# Substitutions in a minibinder against a Rhodospirillales response regulator

The target was a putative two-component response regulator protein from Rhodospirillales, possibly a single domain of it.

Target sequence: MKRESTGRRVLVIEDEMMVAMGLEMALEDAGYDVVGPFGRLDQALDAACNERMDVALLDVNVRGEDIFPVADILAARGIPYVFLTGYGRDILPARFGSGRILSKPFQAIQLVAAVRELTA

Starting binder sequence: LSEAEKAHIRRLVEELYRIHMEGPKSGEEAEAYVRINEELWRAKDASAVAHQVIKAVPREGAQ

Structure prediction before any mutation:
């Protein structure tokens, strides 16, 4: 059974294109529209400022640069986000201490569940 | 994008996909993976071509 569109838009920031495409496919299969995916920090900053989205998935490290300025912009806009990290919570600045994390590696079902919870 | 540019991007995506699925078999392949990945993100239309290429492959190894 095909899943119906939710009408929700998900920003995806991930610097490894194959991973980014896999995230996009999982989200599209679950009925979400993907903003991006984007693999560069400049693209991520532009999208955070200028694109409409309901939730964001943010890889913590984009080509050796930190995603945290992007998260700051989204926080100012009131847009929920999830950090994708292989290092756990300890790498997050204190201002994101209670932020939601998905630890790599994660399954597509975990990703979709997090997005669904935040877009409900 | 021209047809030549699309064909170039397609070849890069196919190589990126292969290395991703199989893992790099040498340091040279690991370096090529990084280089190809960076090149693909530089082009604004590359993700659209990449999306078409990846969707044509069976869904093995999707995250």

Every structure, and every gain, loss or tie in binding, was a computational estimate rather than a measurement.

## L40->Y

The starting binder was the first parent, the design to beat. Its L40, on helix 2, rested against target M17. In the L40->Y variant, predicted binding was far weaker. No reliable complex emerged, perhaps because the ring was too bulky for the space beside M17.

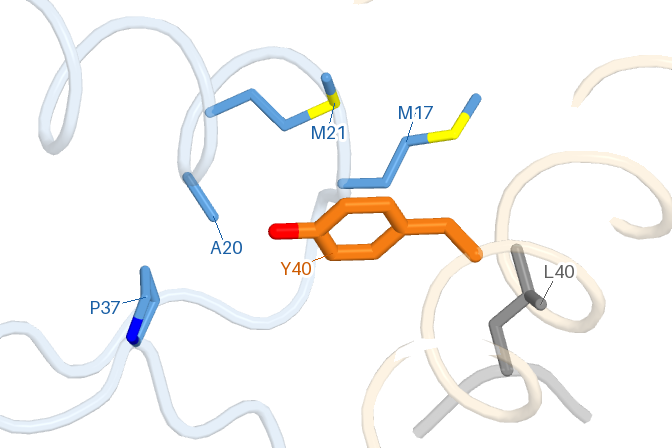
L40->Y near target M17, A20, M21 and P37, with the old side chain gray, the new one orange and target residues blue. Only one of the repeated predictions is pictured each time, with dashes for its possible hydrogen bonds; a bond that most other predictions lack is treated as absent in the text.

## N37->V

Binder N37, on helix 2, hydrogen-bonded to the backbone of target D15 and M17. Engineered into the parent, N37->V loosened predicted binding. Valine touched M17, but its side chain cannot form hydrogen bonds. The binder shifted, and new contacts elsewhere apparently failed to compensate.

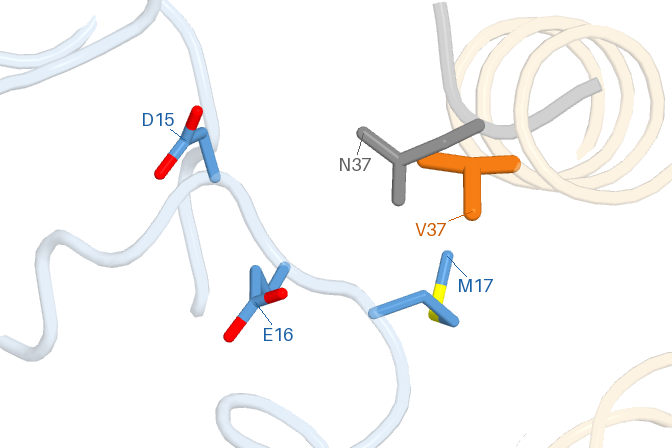
N37->V with target D15, E16 and M17.

## H20->L and L40->Y

Binder H20, on helix 1, lay against target M18, and L40 against target M17. Together, H20->L and L40->Y left a far weaker binder in the prediction, with no dependable pose. Since L40->Y had done the same alone, little could be learned about H20->L.

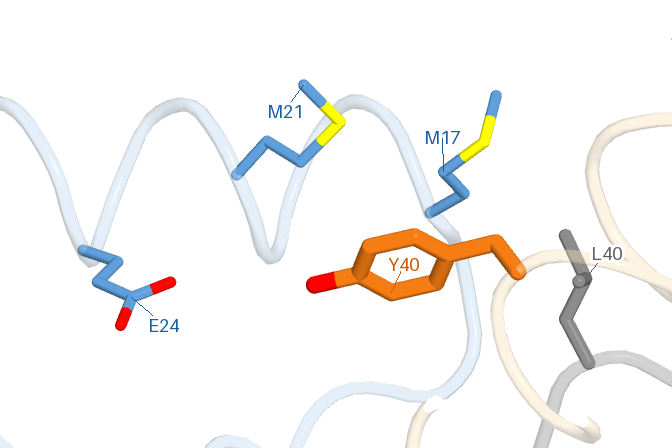
L40->Y in the double variant, with target M17, M21 and E24.

## Y17->F

Binder Y17, on helix 1, packed against target M18. The Y17->F variant was expected to bind far more strongly, and it became the parent.

Phenylalanine, lacking only the hydroxyl, still touched M18, so the local contact did not explain the gain. Elsewhere, binder K44 gained a hydrogen bond to the backbone of target P37, and binder D45 paired with target R40 and Q43. These may have helped, although other contacts faded, including the bond from binder Y33 to target E16.

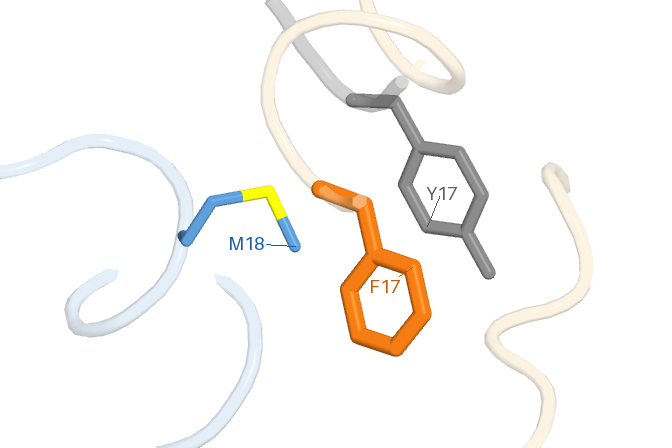
Y17->F with target M18.

## A43->M

Binder A43, on helix 2, had no lasting contact with the target. Following A43->M, the target was predicted to be bound far worse. Methionine made no steady contact either, but the pose moved and binder K44 and D45 lost their new partners. The larger side chain may have disturbed the binder's own helix packing.

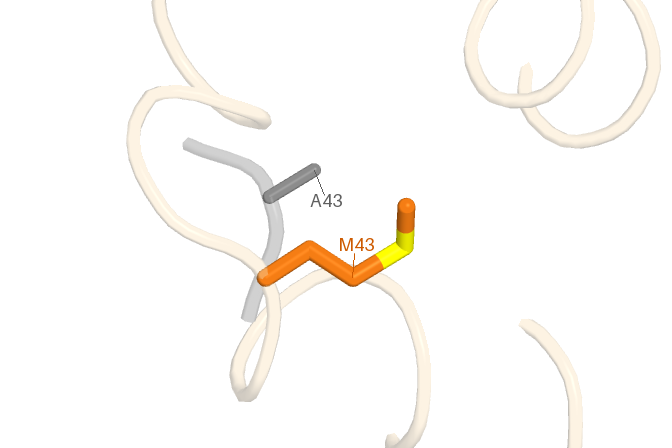
A43->M, with the old binder overlaid on the new pose and no target residue close enough to draw.

## V49->E

Binder V49, on helix 3, did not consistently touch the target. V49->E appeared to have little effect on predicted binding, and the parent stayed. Glutamate also remained out of contact, which probably explained why its charge was tolerated.

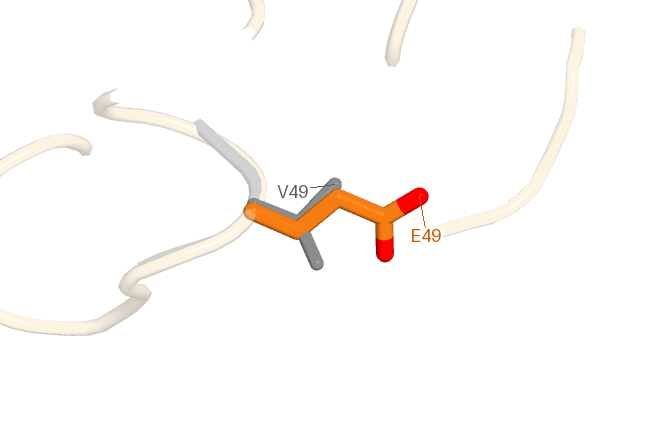
V49->E, with no target residue near enough to show.

## L40->Q

Binder L40 still leaned on target M17. In the L40->Q variant, computed binding was far weaker than in the parent. Glutamine kept the contact and is close to leucine in size, so the likely cost was placing a polar amide against greasy methionine.

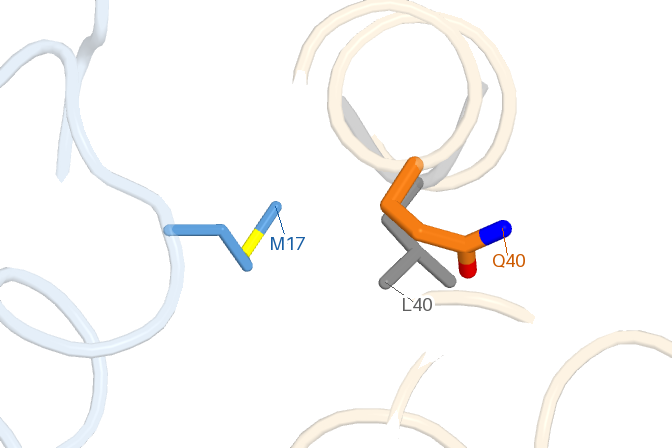
L40->Q with target M17.

## G61->L

Binder G61, near the end of helix 3, had no regular target partner. Introduced into the parent, G61->L roughly preserved predicted binding and was not kept. Leucine found no partner either, and the contacts gained and lost elsewhere seemed to balance.

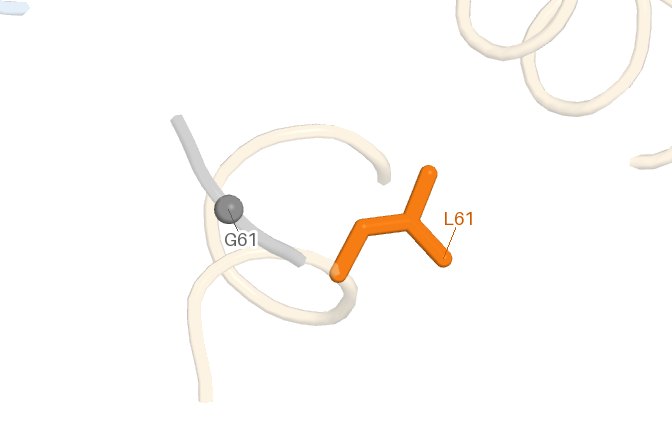
G61->L, with the old binder overlaid on the new pose and no target residue within drawing range.

## W41->Q

Binder W41, on helix 2, hydrogen-bonded to the backbone of target D15 and packed against D15, M17, A20, P37, F38 and G39. W41->Q left the binder far weaker by prediction, and no trustworthy pose was found. Glutamine can donate a hydrogen bond, but presumably could not replace the broad indole surface.

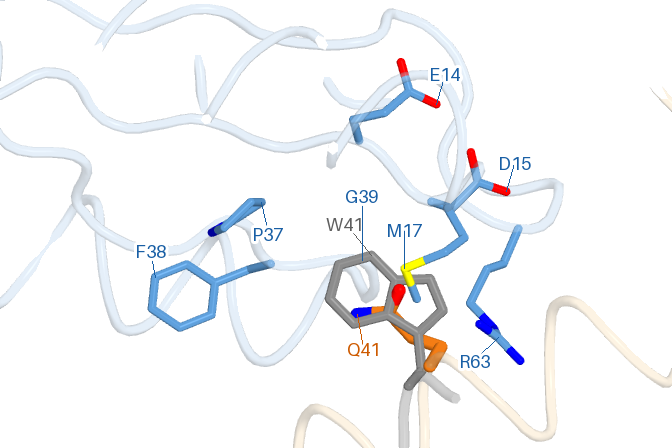
W41->Q with target D15, M17, P37, F38 and G39.

## W41->H and R59->Y

Binder W41 spanned that same patch, while R59, on helix 3, touched target M18. The variant with W41->H and R59->Y was expected to bind far more weakly than the parent.

In a shifted pose, histidine kept the backbone bond and the packing on target D15 and M17, but lost A20 and P37 through G39. Binder Y59 lay on target M25. The smaller ring at 41 was a plausible cause, although neither substitution was tried alone.

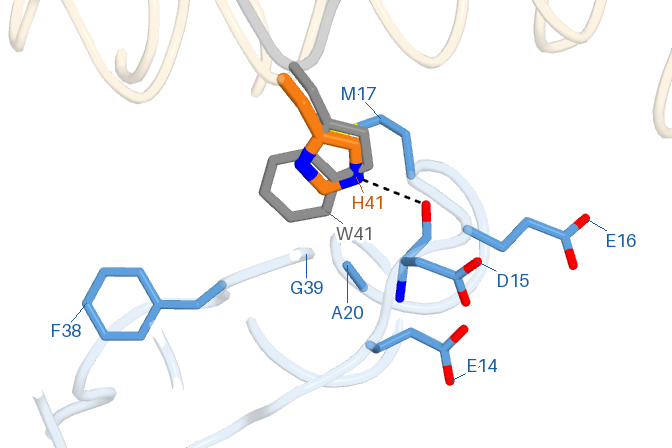
W41->H with target D15, M17, A20, F38 and G39.

## I19->L and H20->Y

On binder helix 1, I19 had no steady target contact and H20 touched target M18. Following I19->L and H20->Y, the target was predicted to be bound about as well as by the parent, which was retained. Binder L19 stayed clear, while Y20 reached target V19 as well as M18, with no evident net benefit.

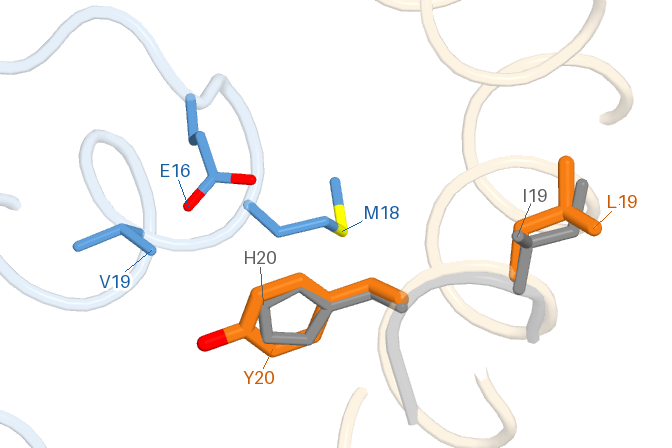
H20->Y and I19->L with target E16, M18 and V19.

## V34->R and P58->Y

Neither binder V34, on helix 2, nor P58, on helix 3, had a persistent target contact. V34->R with P58->Y appeared to improve predicted binding, and this variant became the parent.

Binder R34 remained off the interface, but Y58 spread across target M18, M21, G22 and M25. Binder H20 and Y33 also gained hydrogen bonds to target E16. A flat ring suits a methionine-rich helix face, especially where glycine leaves room, but the gain could not be assigned to either substitution alone.

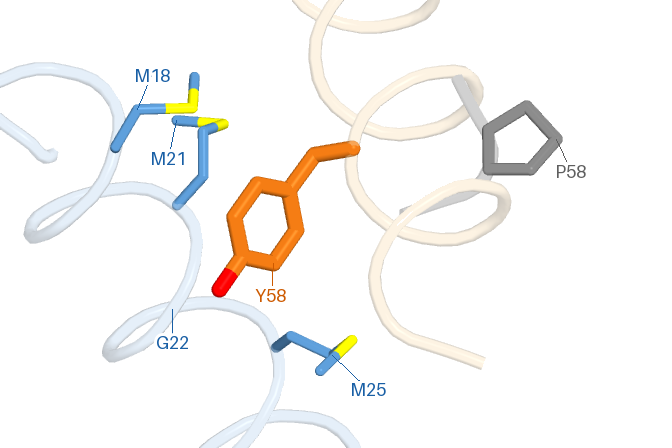
P58->Y with target M18, M21, G22 and M25, the old binder overlaid on the new pose.

## L40->A

In this parent, binder L40 again contacted target M17. In the L40->A variant, modelled binding was about as strong, and leucine was retained. Alanine still touched M17, suggesting that the position needed a nonpolar group that fit, rather than leucine's full bulk.

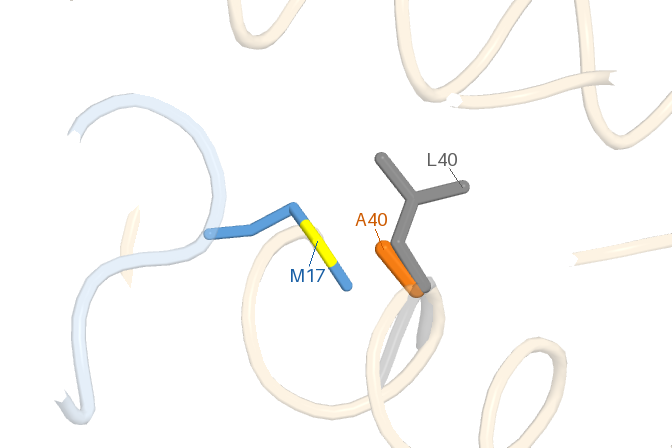
L40->A with target M17.

## L40->Y in the current parent

Binder L40, beside target M17, was once more replaced by tyrosine. Engineered into this parent, L40->Y greatly loosened predicted binding. This time a pose was obtained, in which Y40 touched M17 but binder I54 no longer did. The ring may have crowded its neighbor away.

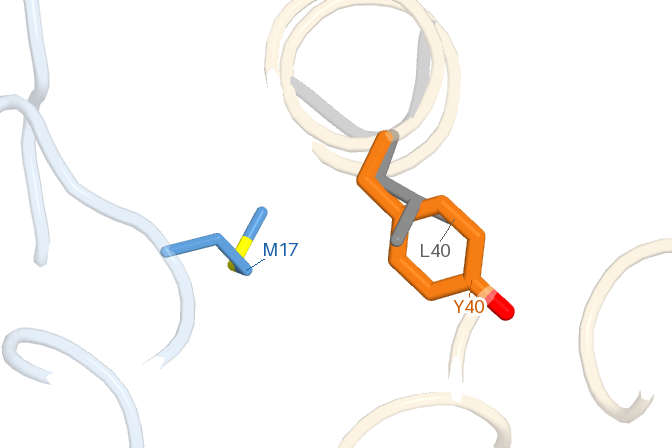
L40->Y in the current parent, with target M17.

## F17->E and Y58->M

Binder F17 rested on target M18, and Y58 covered target M18, M21, G22 and M25. F17->E with Y58->M left a roughly equal binder in the prediction, so the parent stood.

Glutamate still touched M18, and binder M58 kept the three methionines while losing G22. Binder H51 and K55 added contacts along the same target helix. Neither aromatic ring seemed indispensable, although opposing effects could have cancelled.

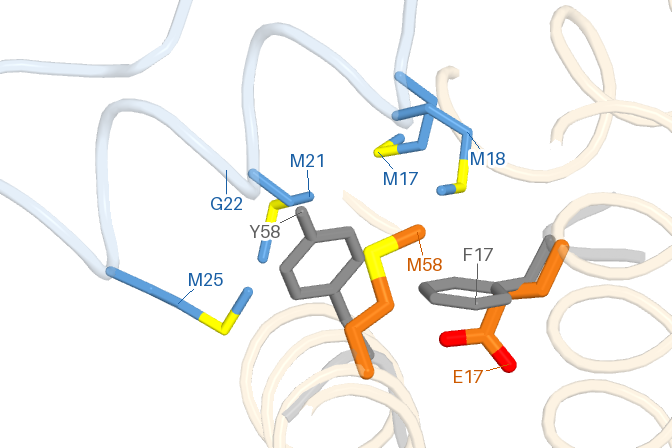
Y58->M and F17->E with target M18, M21, G22 and M25.

## N37->Y

Binder N37 bridged the backbone of target D15 and M17. The N37->Y variant was expected to bind far more weakly than the parent. Tyrosine bonded to and packed against D15 but lost the bond to M17, and binder I54 also left M17. Together with the valine result, this suggested a need for asparagine's compact amide, which can both donate and accept hydrogen bonds.

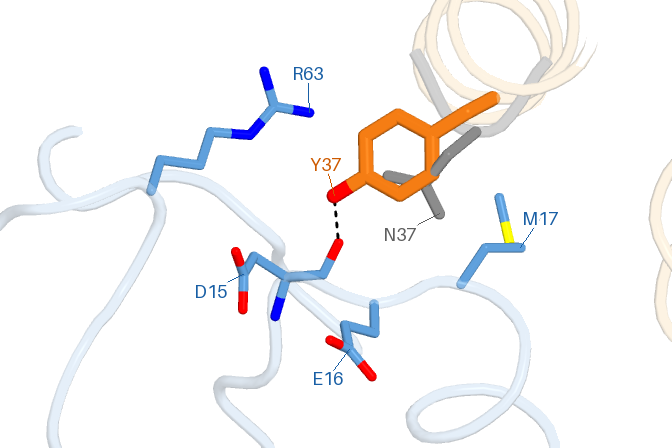
N37->Y with target D15, E16, M17 and R63.

## The best design and what the target favors

The best design carried Y17->F, V34->R and P58->Y, and was predicted to bind far better than the starting binder.

Final binder sequence: LSEAEKAHIRRLVEELFRIHMEGPKSGEEAEAYRRINEELWRAKDASAVAHQVIKAVYREGAQ

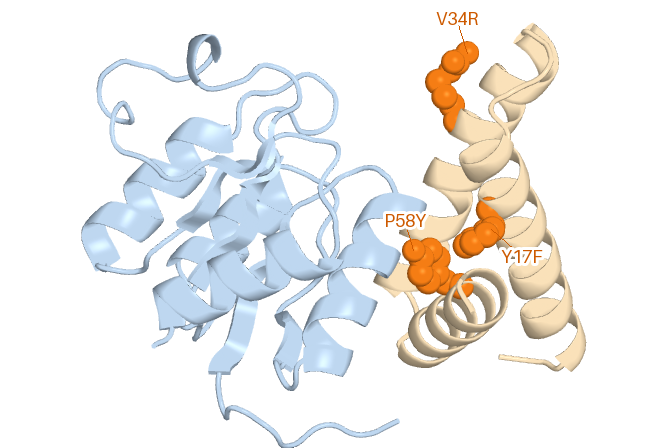
The final complex, with the target pale blue, the binder pale orange and the substituted side chains as orange spheres.

The predictions favored an anchor on binder helix 2: tryptophan at 41 for broad packing and a backbone hydrogen bond, asparagine at 37 to bridge the backbone of target D15 and M17, and leucine or alanine at 40 against target M17.

They also favored covering the target's methionine-rich helix. Binder L16, F17 and H20 met M18, I54 met M17 and M21, and position 58 reached M18, M21 and M25. Phenylalanine outperformed tyrosine at 17, while either tyrosine or methionine served at 58, each tested alongside another substitution.

Polar contacts surrounded this core, though their individual value was not established. Binder H20 and Y33 bonded to target E16, and K44 to the backbone of target P37. Binder E38 and D45 paired with target R63 and R40, while binder K55 and R59 met the target's acidic E24, E28 and D29.

The predictions disfavored shrinking binder W41, replacing N37 with valine or tyrosine, putting tyrosine or glutamine at 40, and enlarging A43 to methionine, even though that position had no steady contact with the target.